The target is a DUF4296 domain-containing protein from Flavobacterium.

Target sequence: MKKIFAFVVLFFAFTMNSFAQQEEVREEIALLAKSDAKEITEYLELGDTELSDFYRLFYYKHDELSKSTNEERKAVISKSVKASIEASITPDKLKKLNTNPKLFKKLTH

Starting antibody Fv, with each chain numbered sequentially: VH: QVQLLQSGAELVRPGASVTLSCKASGYNFEFYTIHWVKQTPVRGLDWIGAFLPLFDVTASNQKVKGRAILTADKSSSTAYMELRSLTSEDSAVYYCTRETISKKFTVWGTGTTVTVSS VL: DVLMTQTPLSLPVSLGGQASISCRSSQSLYHKYLGNQLEWYLQKPGQSPKLLIYKASNRFSGVPDRFSGSGSGTDFTLKISRVETEDLGVYYCFQNLYYPLTFGGGTKLEIK

Predicted structure:
Amino acid sequence: MKKIFAFVVLFFAFTMNSFAQQEEVREEIALLAKSDAKEITEYLELGDTELSDFYRLFYYKHDELSKSTNEERKAVISKSVKASIEASITPDKLKKLNTNPKLFKKLTH
Amino acid sequence: QVQLLQSGAELVRPGASVTLSCKASGYNFEFYTIHWVKQTPVRGLDWIGAFLPLFDVTASNQKVKGRAILTADKSSSTAYMELRSLTSEDSAVYYCTRETISKKFTVWGTGTTVTVSS
Amino acid sequence: DVLMTQTPLSLPVSLGGQASISCRSSQSLYHKYLGNQLEWYLQKPGQSPKLLIYKASNRFSGVPDRFSGSGSGTDFTLKISRVETEDLGVYYCFQNLYYPLTFGGGTKLEIK
Repeated sequence: MKKIFAFVVLFFAFTMNSFAQQEEVREEIALLAKSDAKEITEYLELGDTELSDFYRLFYYKHDELSKSTNEERKAVISKSVKASIEASITPDKLKKLNTNPKLFKKLTH
Repeated sequence: QVQLLQSGAELVRPGASVTLSCKASGYNFEFYTIHWVKQTPVRGLDWIGAFLPLFDVTASNQKVKGRAILTADKSSSTAYMELRSLTSEDSAVYYCTRETISKKFTVWGTGTTVTVSS
Repeated sequence: DVLMTQTPLSLPVSLGGQASISCRSSQSLYHKYLGNQLEWYLQKPGQSPKLLIYKASNRFSGVPDRFSGSGSGTDFTLKISRVETEDLGVYYCFQNLYYPLTFGGGTKLEIK
């Protein structure tokens, strides 16, 4: 049983009030999110459920970064995304991701 | 005015297959997941599965695995569900619904009634 | 699979009265980052379902404040104060935390 699969699907949409109310996709943001989601899932050899879940996480990241006007808020967003990635994958996948700090930084910023 | 327009009623024989369509308008089709939901008077609403055109990926209820095939045509903004090896238990109203980026079902299709009769 | 048990199956009420619908899940729907991943939908006669409540207690846009959701973990309640004719139909709870996604069995709200 994989609690992580279900948690990944859901755990990012509600960390920000404005995002939790958002219904419509901004295309520019979606394409950035698609790129990040494909990168992490290909690198970590994750499945289709994780691909869709990470798309939502990275949509949140890029959407919030695009709206942010100061570096303190961007740092909060990056920390939240990093924590969400760490909670979403198994310990062995996290070890693999940590061996590529360049990718991990790209995914969280 | 996001809309999901579903195909008309289907009368089919046991053992056959049927393909239901769900045509989307008013938004950029490929960026949203479409879910399919079965409704019967006895069991109410049952989730069947989901398809995200952006990645061409599906998830489905194990109870219908192998019988329910979810696809889409991006050029016509239409989602499809093929149900194979039909039995009388597949007689139901089938809805498509669009999932928002925050995983809410805020727009539902009009529903398609499928009747499987011997 | 997460079993969603709704009670009652049928709920007759007087116009202007109050209705209370219970939903219990076989597993906790609480997520430490996402909160309670429980939604309520209404299907009015002859219509498709509509979202009423998300995250157990948040009203969706346009939903009157006489609808309120509460609960956490495995026990959730939808309350409707001052029931009106447009409130009639079947109410479903829904969980979107665990695959397969699952609905409750429904509660039909009807006038006495």

All structures and outcomes here are computed predictions and may not reflect real binding.

Against the target, the heavy-chain Phe31Ile/Ser102Arg variant is predicted to perform worse than the starting design. In CDR-H1, Phe31 lies against target Val25, Glu27, Ala30 and Leu31, whereas the smaller isoleucine reaches only Val25 and Ala30. In CDR-H3, Arg102 replaces a marginal serine contact with a salt bridge to target Glu23, and the pose shifts. The lost packing may outweigh the new charge pair, but the two effects cannot be separated.

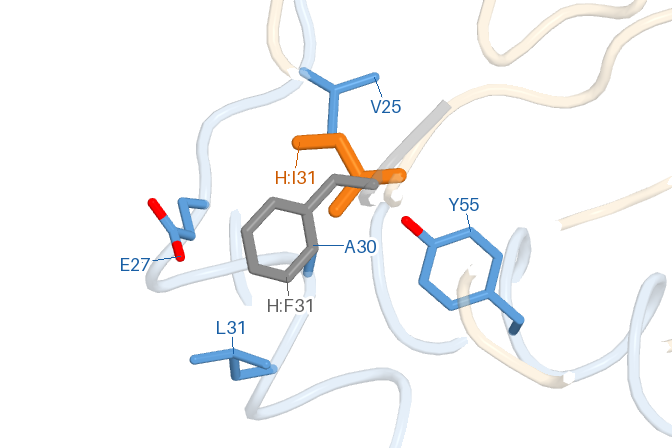
Heavy-chain Phe31Ile, with the old side chain in gray, the new one in orange, and target Val25, Glu27, Ala30 and Leu31 in blue. Dashes in these pictures mark polar contacts in a single prediction; the discussion ignores those that don't recur across predictions.

Heavy-chain Leu54Trp counts as a loss for predicted binding. The CDR-H2 leucine rests on target Lys34 and Tyr55. Tryptophan keeps both, reaches target Ala30 and Leu31, and adds a backbone hydrogen bond to Lys34. However, heavy-chain Phe31 loses target Leu31 and light-chain Tyr99 loses target Thr49, suggesting that the bulky indole gains surface at the expense of existing contacts.

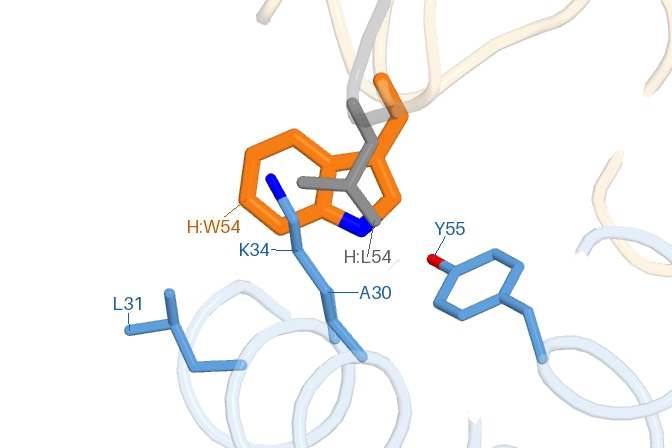
Heavy-chain Leu54Trp with target Ala30, Leu31, Lys34 and Tyr55.

Light-chain Tyr54Gly yields a binder expected to grip the target about as firmly as the starting design, still the best design so far. This framework tyrosine only grazes target Gln21, and glycine only grazes target Phe19, which heavy-chain Lys104 also meets in the shifted pose. The tyrosine ring appears to contribute little.

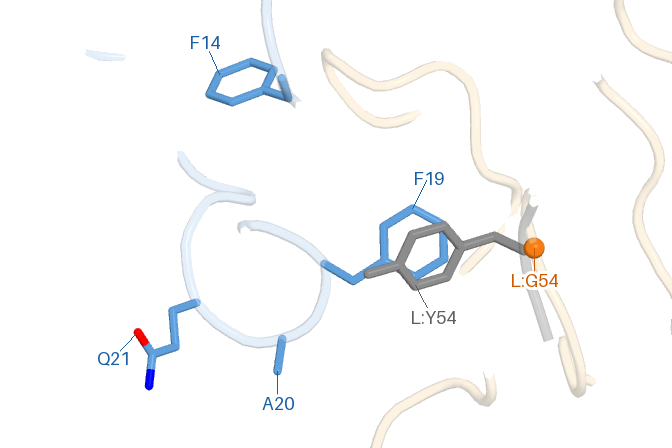
Light-chain Tyr54Gly with target Phe14, Phe19, Ala20 and Gln21.

Modelled binding after heavy-chain Thr58Lys is on par with that of the best design so far. The CDR-H2 threonine brushes target Asp48. Lysine could in principle pair with that carboxylate, but the pose moves and it finds no lasting partner.

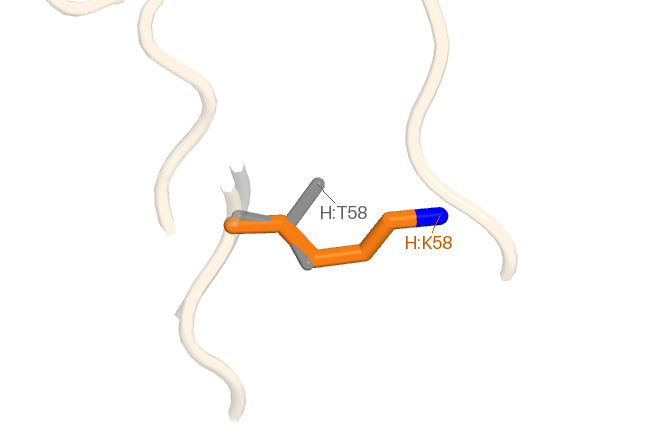
Heavy-chain Thr58Lys, with no target residue near enough to be drawn.

Introducing light-chain Lys55Arg gives essentially no shift in predicted binding. The CDR-L2 lysine has no stable target contact, while arginine lies against target Met16. This added contact seems to be worth little, and the mutation is not kept.

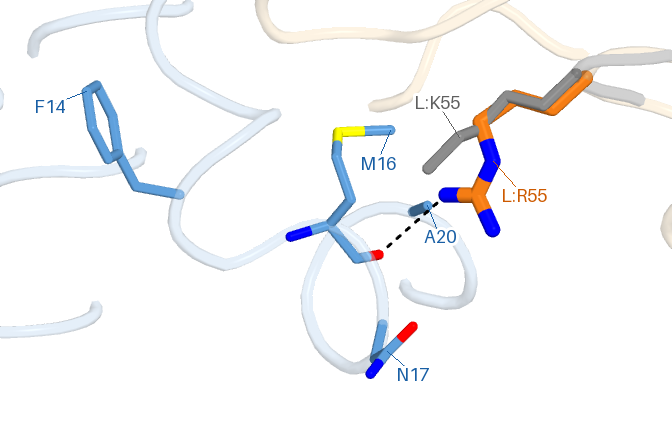
Light-chain Lys55Arg with target Phe14, Met16, Asn17 and Ala20.

Light-chain Asn96Ser pushes computed binding downward. The CDR-L3 asparagine skims target Val9, and the shorter serine makes no consistent contact. As the pose changes, light-chain Tyr33 gains a hydrogen bond to target Ser80, but heavy-chain Lys103 leaves target Arg56 and light-chain Tyr99 leaves target Thr49. Asn96 may therefore matter indirectly, by helping to position the loops.

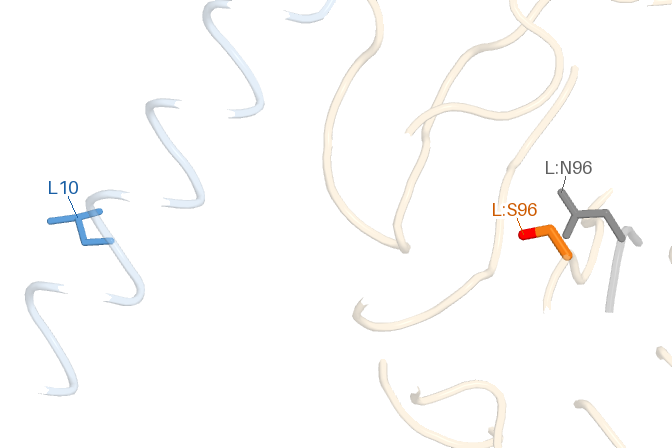
Light-chain Asn96Ser with target Leu10.

The heavy-chain Thr106Glu variant is predicted to perform on par with the best design so far. The CDR-H3 threonine does not engage the target, whereas glutamate puts a negative charge near target Glu23. The pose shifts, and heavy-chain Asn28, Thr100 and Ile101 lose contacts with target Glu27, Glu23 and Val25, respectively. These apparently unfavorable changes do not explain the neutral result.

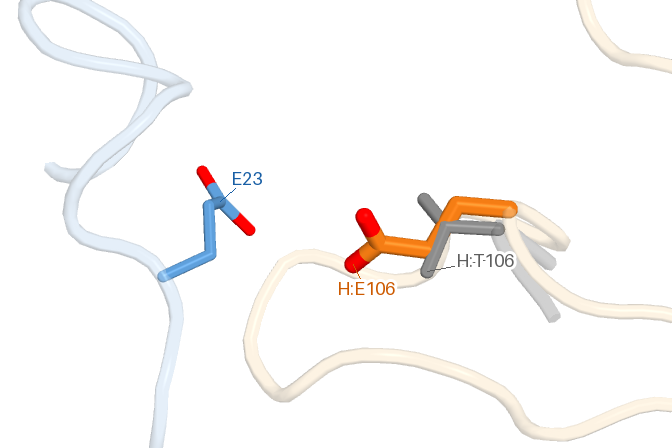
Heavy-chain Thr106Glu with target Glu23.

Heavy-chain Leu52Phe counts as a win for predicted binding and is carried forward. The CDR-H2 leucine only just reaches target Ser52 and Tyr55, while phenylalanine settles against Tyr55. The longer, flat side chain plausibly fills a gap beside this helical tyrosine, which heavy-chain Leu54, Phe55 and Ile101 already contact.

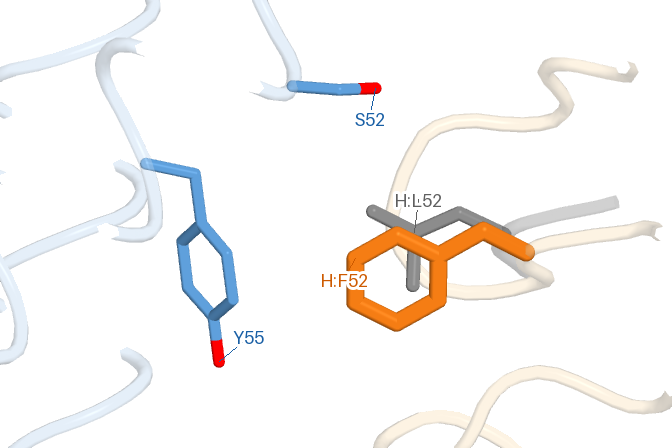
Heavy-chain Leu52Phe with target Ser52 and Tyr55.

Heavy-chain Leu54Ile yields a binder expected to grip less firmly than the best design so far. Both isomers contact target Lys34 and Tyr55, but heavy-chain Phe52 now loses its packing on that tyrosine and heavy-chain Lys104 loses a salt bridge to target Glu23. As with tryptophan, the losses fall elsewhere, suggesting that leucine's shape best accommodates the surrounding interface.

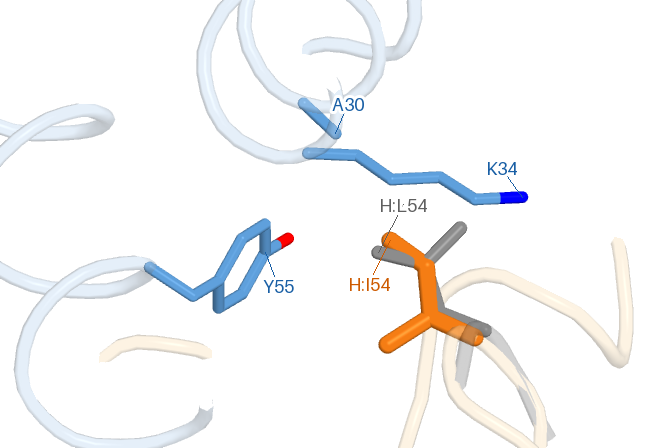
Heavy-chain Leu54Ile with target Ala30, Lys34 and Tyr55, the old binder superposed on the new pose.

Modelled binding after heavy-chain Val57Ile is better than that of the best design so far, and the mutation is kept. Both residues sit against target Asp48 from CDR-H2, so no new partner accounts for the gain. Isoleucine retains the branching of valine and adds one carbon, which may make the fit closer.

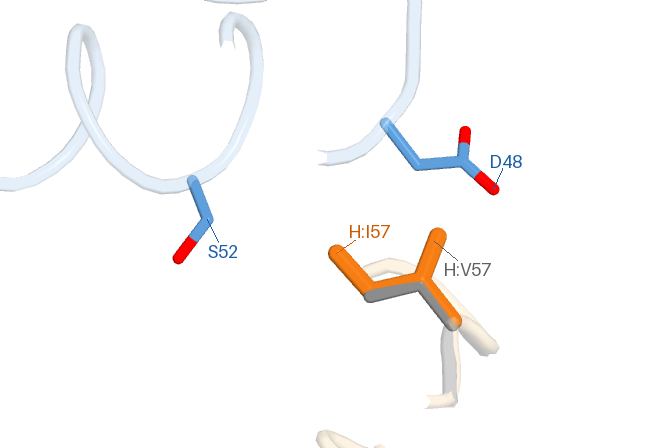
Heavy-chain Val57Ile with target Asp48 and Ser52, the old binder superposed on the new pose.

Introducing heavy-chain Tyr32Arg gives a steep decline in predicted binding. The CDR-H1 tyrosine hydrogen-bonds to target Glu24 and to the backbone of target Val25, against which it also packs. Arginine keeps the packing but exchanges those bonds for one to the target Glu23 backbone, and heavy-chain Asn28 stops packing on target Glu27. Despite the acidic surroundings, the arginine forms no salt bridge, so its charge may be poorly accommodated.

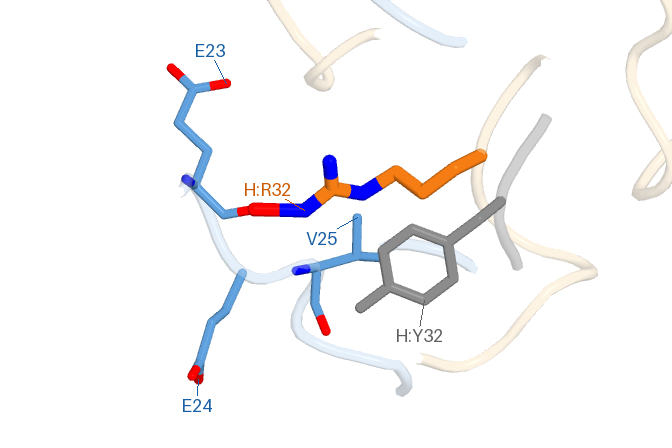
Heavy-chain Tyr32Arg with target Glu23, Glu24 and Val25.

The heavy-chain Thr33Gln/light-chain Tyr99Gln pair pushes computed binding upward, and both mutations are carried forward. In CDR-H1, Thr33 has no stable partner, while the longer glutamine hydrogen-bonds to target Ser52. In CDR-L3, position 99 trades a glancing contact with target Lys3 for one with target Thr49. The hydrogen bond is a plausible contributor, but the pose also shifts and neither mutation is tested alone.

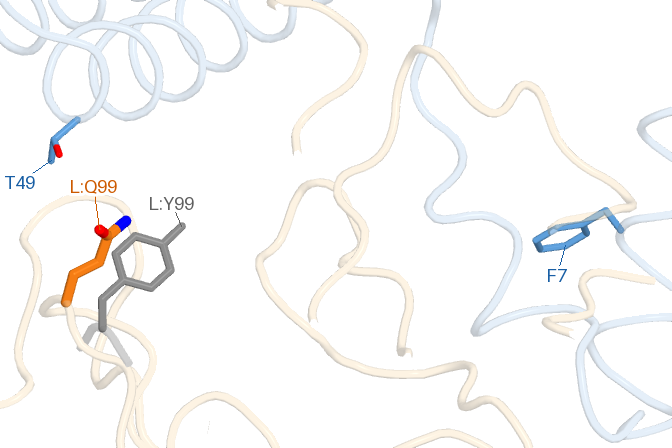
Light-chain Tyr99Gln with target Phe7 and Thr49.

Against the target, the light-chain Tyr33Arg variant is predicted to perform about as well as the best design so far. The CDR-L1 tyrosine now rests on target Ser84, whereas arginine holds no contact in the altered pose. That packing appears dispensable, though the mutation is not retained.

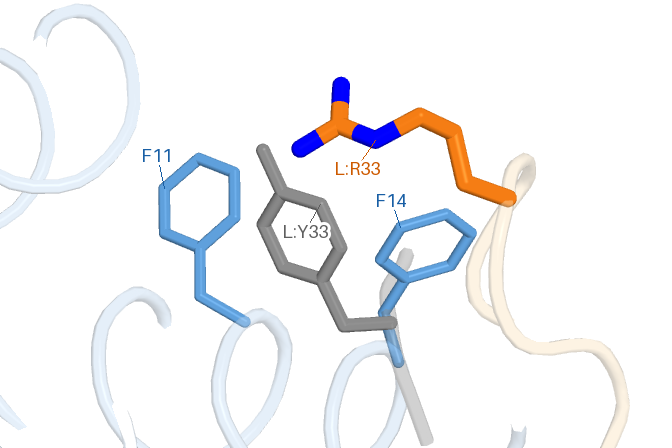
Light-chain Tyr33Arg with target Phe11 and Phe14, the old binder superposed on the new pose.

Heavy-chain Phe31Arg counts as a large loss for predicted binding. Arginine keeps target Val25 and forms a salt bridge with target Glu27, but gives up the ring's contacts with target Ala30 and Leu31. Heavy-chain Ile101 gains packing on target Arg56, while heavy-chain Asn28 loses packing on target Glu27 and heavy-chain Arg98 loses its salt bridge to target Glu24. Consistent with the earlier isoleucine variant, this largely nonpolar patch seems to prefer a broad aromatic face.

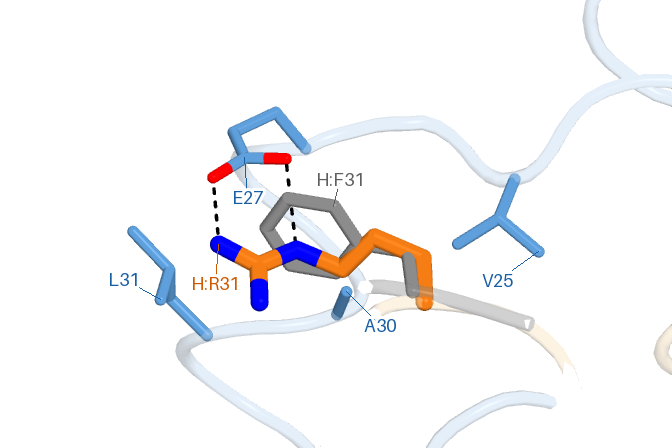
Heavy-chain Phe31Arg with target Val25, Glu27, Ala30 and Leu31.

Heavy-chain Tyr32Ile/Ile101Val yields a binder expected to grip less firmly than the best design so far. Ile32 still touches target Val25 but cannot make the tyrosine's hydrogen bonds. In CDR-H3, Val101 keeps target Tyr59 and gains Val25, but loses target Tyr55 and the backbone hydrogen bond to target Arg56. In the shifted pose, heavy-chain Leu54 also loses its backbone bond to target Lys34, and heavy-chain Ile57 leaves target Leu51. Either mutation, or both, could be responsible.

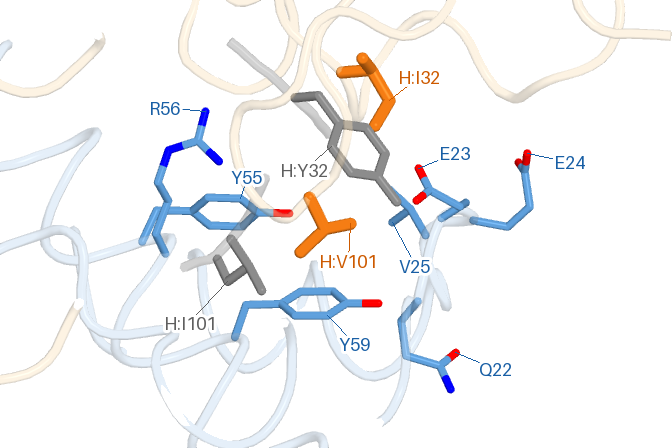
Heavy-chain Tyr32Ile/Ile101Val with target Glu24, Val25, Tyr55, Arg56 and Tyr59.

Modelled binding after heavy-chain Tyr32Asp is on par with that of the best design so far, which stays unchanged. Aspartate loses the tyrosine's hydrogen bonds and merely grazes target Val25. The pose moves, and heavy-chain Asn28, Ile57 and Arg98 lose contacts with target Glu27, Leu51 and Glu24, respectively. New packing of heavy-chain Ile101 on target Phe19 and Arg56 may compensate. Loss of the tyrosine's bonds alone therefore seems insufficient to explain the arginine result at this position.

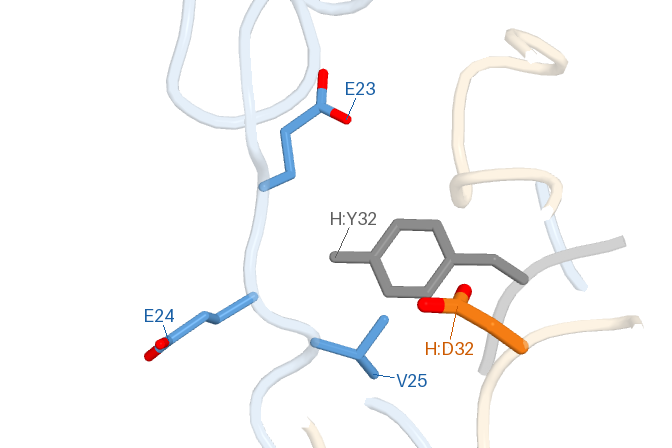
Heavy-chain Tyr32Asp with target Glu23, Glu24 and Val25.

The best design overall combines heavy-chain Thr33Gln/Leu52Phe/Val57Ile with light-chain Tyr99Gln. It is predicted to bind far better than the starting design, and its interface is modelled with confidence.

Final sequence: VH: QVQLLQSGAELVRPGASVTLSCKASGYNFEFYQIHWVKQTPVRGLDWIGAFFPLFDITASNQKVKGRAILTADKSSSTAYMELRSLTSEDSAVYYCTRETISKKFTVWGTGTTVTVSS VL: DVLMTQTPLSLPVSLGGQASISCRSSQSLYHKYLGNQLEWYLQKPGQSPKLLIYKASNRFSGVPDRFSGSGSGTDFTLKISRVETEDLGVYYCFQNLYQPLTFGGGTKLEIK

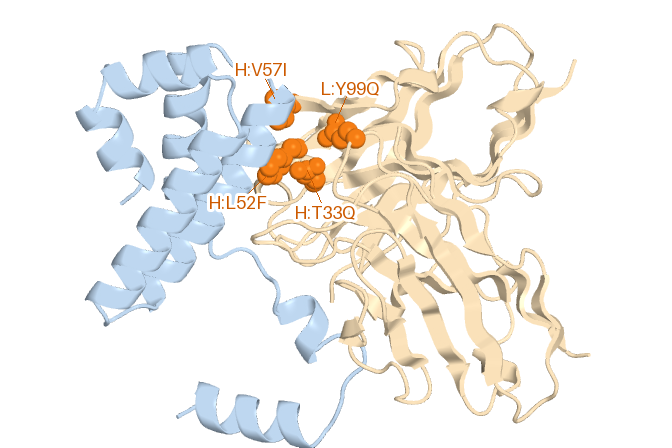
The final complex, with the target in pale blue, the binder in pale orange and the side chains that differ from the start as orange spheres.

The predictions favor an interface carried by the heavy chain, with aromatic and aliphatic side chains against the target's helices. Heavy-chain Phe31 covers target Val25, Glu27, Ala30 and Leu31. Heavy-chain Phe52, Leu54, Phe55 and Ile101 surround target Tyr55, and heavy-chain Ile57 meets target Asp48 and Leu51.

Polar residues complete this surface. Heavy-chain Asn28 and Gln33 hydrogen-bond to target Glu27 and Ser52, while heavy-chain Arg98, Glu99 and Lys104 form salt bridges with target Glu24, Arg56 and Glu23, respectively. Tyrosine suits heavy-chain position 32, although aspartate is tolerated. The light chain makes little direct contact and accepts several mutations, but asparagine is preferred over serine at its position 96.

The predictions disfavor arginine at heavy-chain positions 31 and 32, despite the nearby target glutamates, and tryptophan or isoleucine in place of heavy-chain Leu54. They favor modest extensions that improve the local fit while leaving neighboring contacts intact.